An antibody Fv and its mutants against a PPC domain-containing protein

The starting design was an antibody Fv lying across a helix and the neighboring strands of its target, a PPC domain-containing protein. All structures and binding outcomes here came from computational prediction, and none was measured.

Target sequence: MIVIEIKDADLVEEIRRQAADAGVRNGVIVSLIGAVDRFTVSTMPSADPSADTITAYDLPGEITSAVGDIRNGTVHLHAGFGVEGDRVIGGHLHAATVGHWFARAYVQPVQE

Starting design: VH: QITLKESGPTLVKPTQTLTLTCTVSGFSVKFFFLHWIRQPPGKALEWLGVIYIFGEKYYNAAFMSRLTITKDNSKNQVVLTMNNMDPVDTATYYCAREELHLGVIIYWGQGTLVTVSS VL: DIQMTQSPSSLSASVGDRVTITCKASQDIKYFLAWYQQKPGKAPKLLIYDADKAATGVPDRFSGSGYGTDFTFTISSLQPEDIATYFCQQYYSKRSTFGQGTKLEIK

Numbering runs sequentially along each chain rather than following an antibody scheme. Binder residues are marked heavy-chain or light-chain, and the rest belong to the target.

Light-chain K30, Y31, F32 and Y92 covered the target helix carrying R16, R17, A20 and D21. Beside them, light-chain D50 and D52 formed salt bridges with target R16 and R25, respectively. Over the strands, heavy-chain F31 lay along target I54 to A56, while heavy-chain F54 and E56 met target R38. CDR-H3 reached both regions, approaching H94 on a strand and E13 and R16 on the helix. This design served as the initial reference, and any mutant that outranked the reference replaced it.

Light-chain F32E put a carboxylate in place of a CDR-L1 ring that rested against target R16, R17 and A20. The mutant ranked far lower. The glutamate could not be placed with confidence, so its contacts are unknown. Presumably the nearby arginines offered too little attraction to make up for the lost aromatic surface.

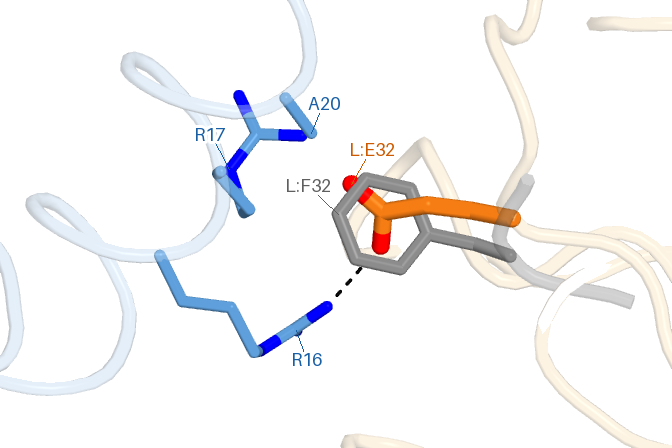
Light-chain F32E, with the old side chain in gray, the new one in orange, and target R16, R17 and A20 in blue. Throughout, dashed lines are the polar contacts of just the one model drawn; a bond that most other predictions lack is treated as absent in the text.

In CDR-H2, heavy-chain F54D replaced a phenylalanine that leaned on target R38 and A56. Computed binding went down. The aspartate hydrogen-bonded to T97 but formed no salt bridge with R38, and that polar contact was probably a poor exchange for the packing of the ring.

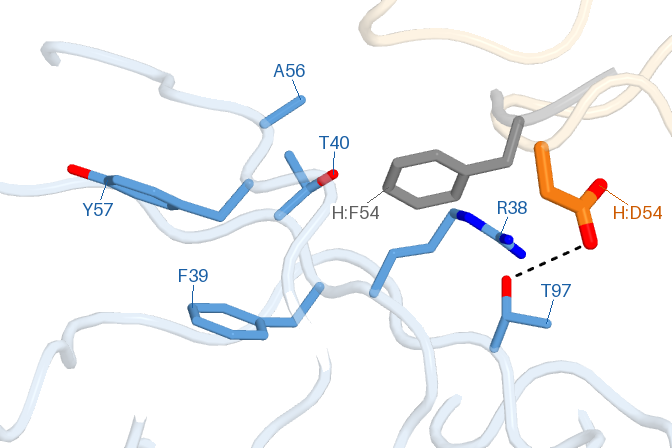
Heavy-chain F54D with target R38, A56, T97 and neighboring residues.

Light-chain K30, which lay against A20 and D21 on the target helix, was changed to phenylalanine in K30F. This was computed to be strongly unfavorable. The ring touched the same residues, so the contacts alone do not explain the drop, although losing a positive charge beside D21 may have contributed.

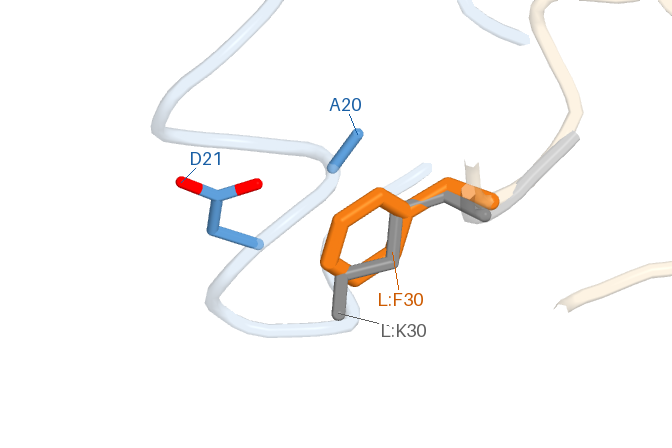
Light-chain K30F beside target A20 and D21.

Heavy-chain G103Q added a side chain at a CDR-H3 position that had no consistent contact with the target. The modelled interaction got stronger, and this mutant became the reference. The glutamine settled against E13, while elsewhere heavy-chain F32 came into contact with target I54. A long, neutral polar side chain plausibly filled empty space beside the charged helix.

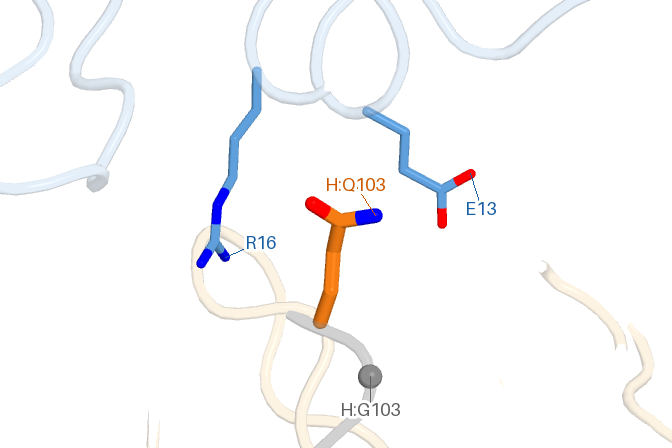
Heavy-chain G103Q near target E13 and R16.

Light-chain Y31F removed the hydroxyl from a ring nestled among target A20, R25 and G73. The ranking hardly moved, and the tyrosine was kept. Phenylalanine preserved those contacts, and heavy-chain H101 gained packing against target H94. The hydroxyl therefore seemed to contribute little.

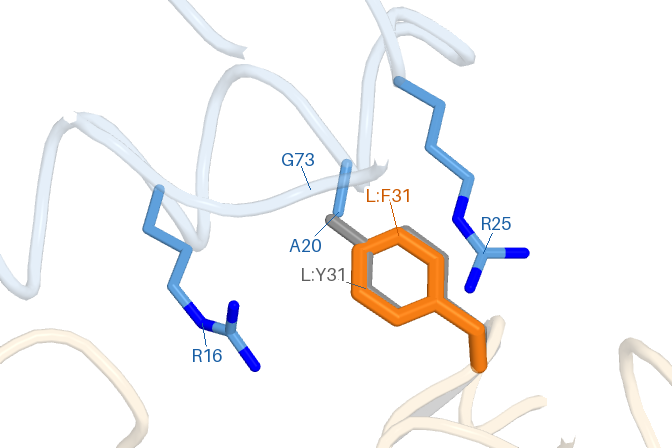
Light-chain Y31F among target R16, A20, R25 and G73.

Heavy-chain F33L altered a CDR-H1 residue that only grazed target D10, E13 and A95. Computed binding was essentially unchanged, so the reference stood. The leucine just brushed E13, consistent with a position that bore little of the interface.

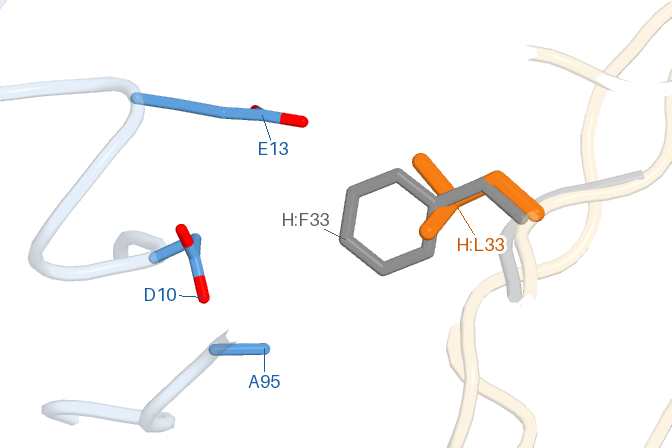
Heavy-chain F33L with target D10, E13 and A95.

In CDR-L3, light-chain Y92S shortened a residue that both pressed against target D21 and hydrogen-bonded to it. The mutation was expected to reduce affinity. Serine lost D21 and only skimmed R17, and heavy-chain F32 came away from target I54. Light-chain K94 gained a salt bridge to target E13, and heavy-chain H101 gained contacts with target H94, but these apparently could not replace the tyrosine's hold on the helix.

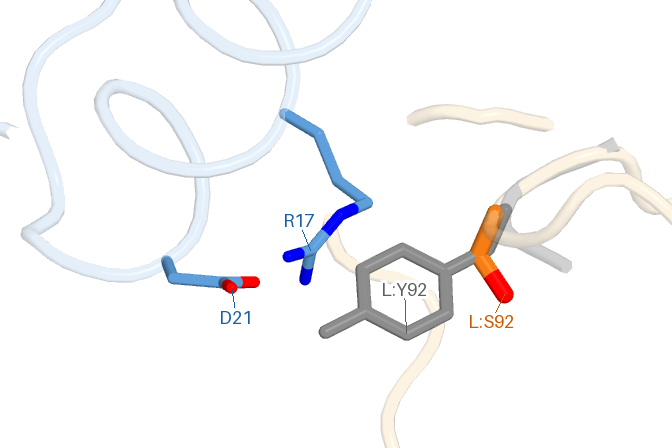
Light-chain Y92S beside target R17 and D21.

Heavy-chain L100Y enlarged a CDR-H3 leucine that sat against target H94. It was computed to be about neutral and was not carried forward. The tyrosine kept that contact, and heavy-chain H101 picked up target V12, suggesting room for a larger side chain but little benefit from one.

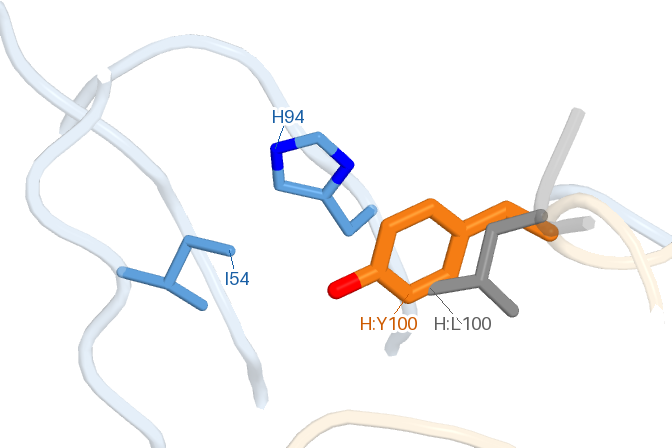
Heavy-chain L100Y next to target I54 and H94.

Light-chain K30Y exchanged the lysine lying over target A20 and D21 for tyrosine. This mutant ranked lower than the reference. The ring kept the same neighbors, and heavy-chain H101 added packing against target H94. As with phenylalanine, the missing charge was a plausible cause, and the more polar ring may have softened the penalty.

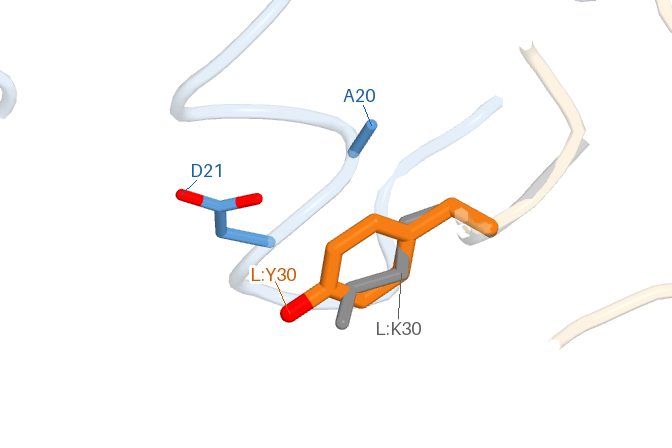
Light-chain K30Y beside target A20 and D21.

Light-chain F32M substituted a flexible hydrophobic side chain for the ring spanning target R16, R17 and A20. The modelled interaction got weaker. Methionine reached only R16. Together with the larger loss for glutamate, this suggested that the position needed a broad, flat surface as well as nonpolar character.

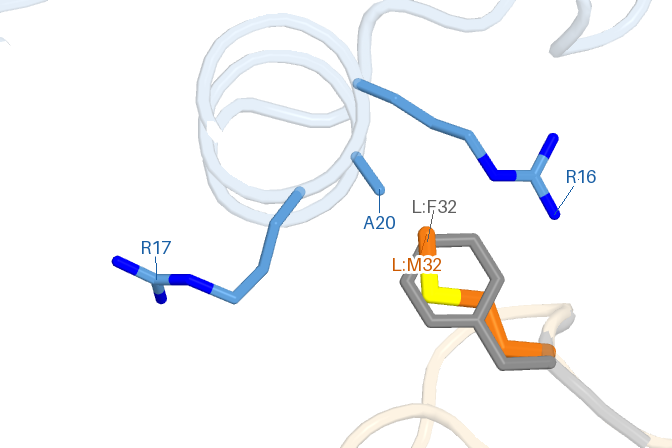
Light-chain F32M with target R16, R17 and A20.

Heavy-chain F31V trimmed the CDR-H1 side chain lying along target I54, T55 and A56. Computed binding went up, and the valine joined heavy-chain G103Q in the reference. It retained I54 and T55 but gave up A56, while heavy-chain H101 gained packing against target H94. The contacts offer no clear explanation, though a compact, branched residue may have fitted the strand more comfortably.

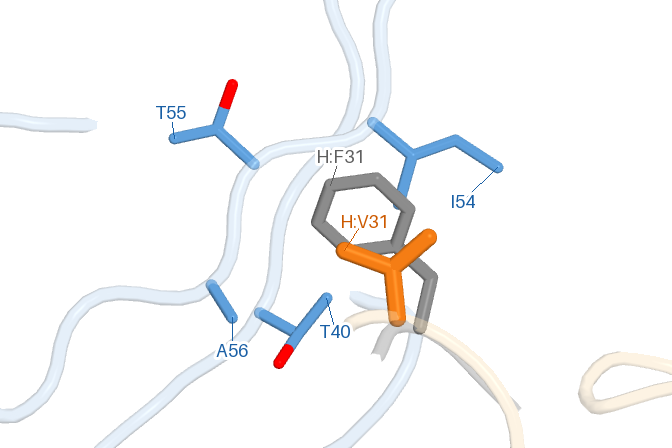
Heavy-chain F31V with target T40, I54, T55 and A56.

Light-chain K30Y was then made in this new background, where the lysine touched target A20 and D21 and also formed a salt bridge with D21. The mutation was computed to be unfavorable. Tyrosine kept the packing but replaced the salt bridge with a hydrogen bond. Nearby, light-chain Y92 lost its packing against D21 and gained a backbone hydrogen bond with R17. This supported the idea that the lysine's charge mattered.

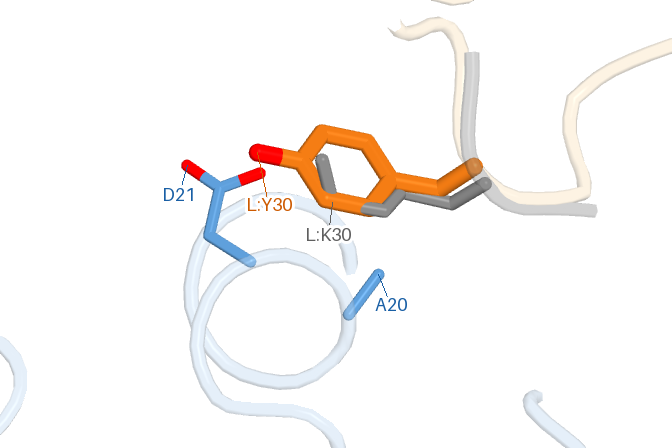
Light-chain K30Y shown with target A20 and D21.

Heavy-chain H101D changed a CDR-H3 histidine that rested against target H92 and H94 and hydrogen-bonded to both. It was expected to enhance affinity and was carried into the reference. Aspartate kept the hydrogen bonds without the packing. Heavy-chain L100 now reached target I54, whereas heavy-chain Q103 no longer lay against E13. A small, negatively charged acceptor probably suited the target histidines better than another imidazole did.

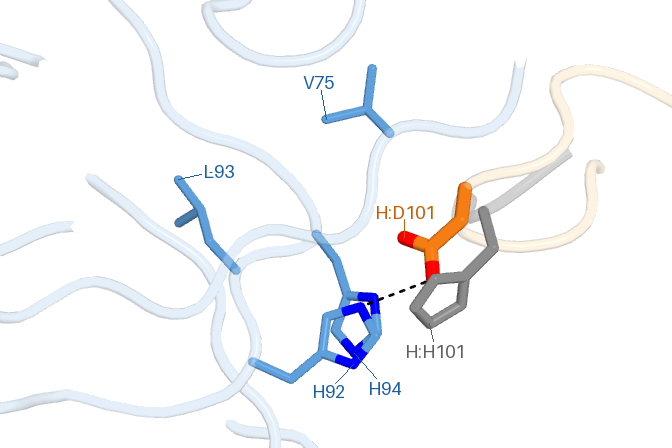
Heavy-chain H101D among target V75, H92, L93 and H94.

In CDR-L2, light-chain D50S replaced an aspartate that made a salt bridge with target R16 and a backbone hydrogen bond with R25. The mutant ranked lower. Serine held only the backbone bond. Light-chain K30 also lost its salt bridge to D21, and light-chain K53 its hydrogen bond to N72. New packing by heavy-chain V31 and Q103 apparently could not offset the loss of these polar contacts.

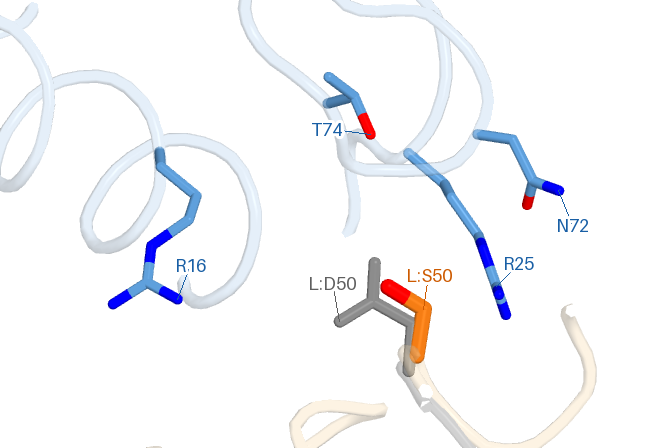
Light-chain D50S with target R16, R25, N72 and T74.

Heavy-chain F54K placed a lysine where the phenylalanine by now covered target R38, F39, A56, Y57 and D58. Computed binding fell. The lysine formed a salt bridge with D58 but touched only that residue and R38, and heavy-chain L100 slipped off target I54. Since either charge had been unfavorable here, broad coverage by the ring was the likely advantage.

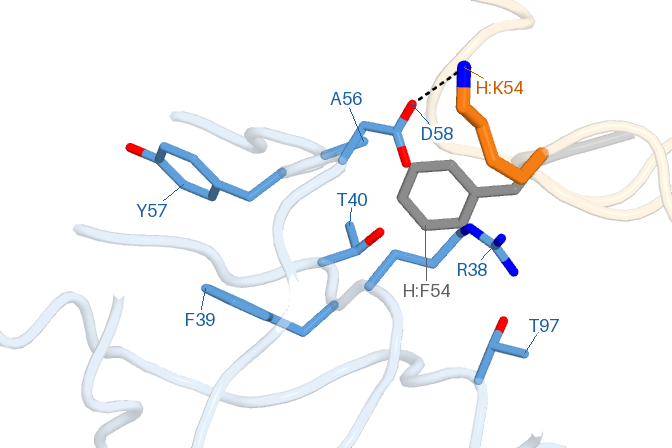
Heavy-chain F54K with target residues including R38, F39, A56, Y57 and D58.

Heavy-chain L102P introduced proline at a CDR-H3 position that shared a backbone hydrogen bond with target R16. The modelled interaction weakened. Proline made no lasting contact, and the hydrogen bonds from heavy-chain D101 to target H94 and from heavy-chain Q103 to target R16 disappeared too. Its constrained backbone may have distorted the loop on both sides.

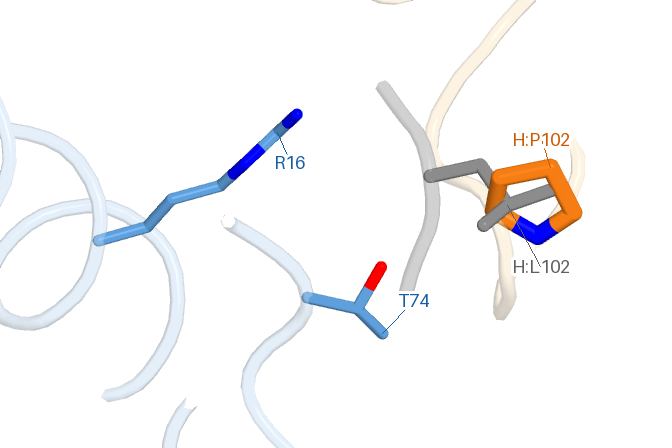
Heavy-chain L102P near target R16 and T74.

The best design overall combined heavy-chain G103Q, F31V and H101D with the unchanged light chain. It ranked far higher than the start, and its interface was predicted with confidence.

Final design: VH: QITLKESGPTLVKPTQTLTLTCTVSGFSVKVFFLHWIRQPPGKALEWLGVIYIFGEKYYNAAFMSRLTITKDNSKNQVVLTMNNMDPVDTATYYCAREELDLQVIIYWGQGTLVTVSS VL: DIQMTQSPSSLSASVGDRVTITCKASQDIKYFLAWYQQKPGKAPKLLIYDADKAATGVPDRFSGSGYGTDFTFTISSLQPEDIATYFCQQYYSKRSTFGQGTKLEIK

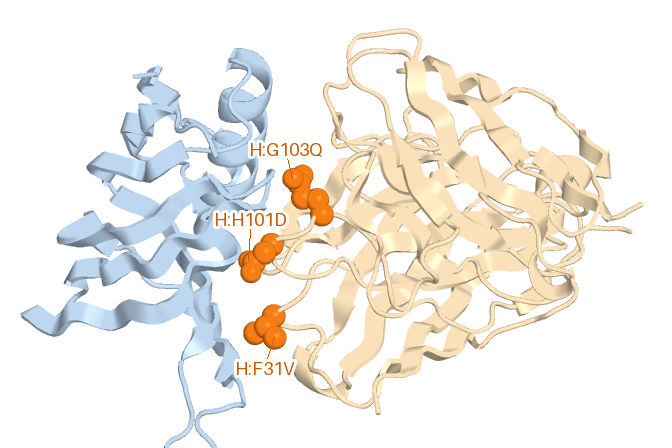
The final complex, with the target in pale blue, the binder in pale orange, and side chains that differ from the start as orange spheres.

Along the target helix, the predictions favored aromatic surface flanked by complementary charges. That meant phenylalanine at light-chain 32 over R16 and A20, tyrosine at light-chain 92 against R17 and D21, lysine at light-chain 30 for D21, and aspartate at light-chain 50 for R16. On the strands, they favored a broad ring at heavy-chain 54 but a compact valine at heavy-chain 31. In CDR-H3, they preferred a small acid at heavy-chain 101, facing target H92 and H94, and glutamine at heavy-chain 103, which ended up hydrogen-bonded to target R16.

Light-chain 31 and heavy-chain 33 and 100 each tolerated the hydrophobic or aromatic alternative tried. The predictions argued against an aromatic at light-chain 30, serine at light-chain 50 or 92, methionine at light-chain 32, and proline at heavy-chain 102. They also disfavored trading the rings at light-chain 32 and heavy-chain 54 for charged side chains, even with an opposite charge close by on the target.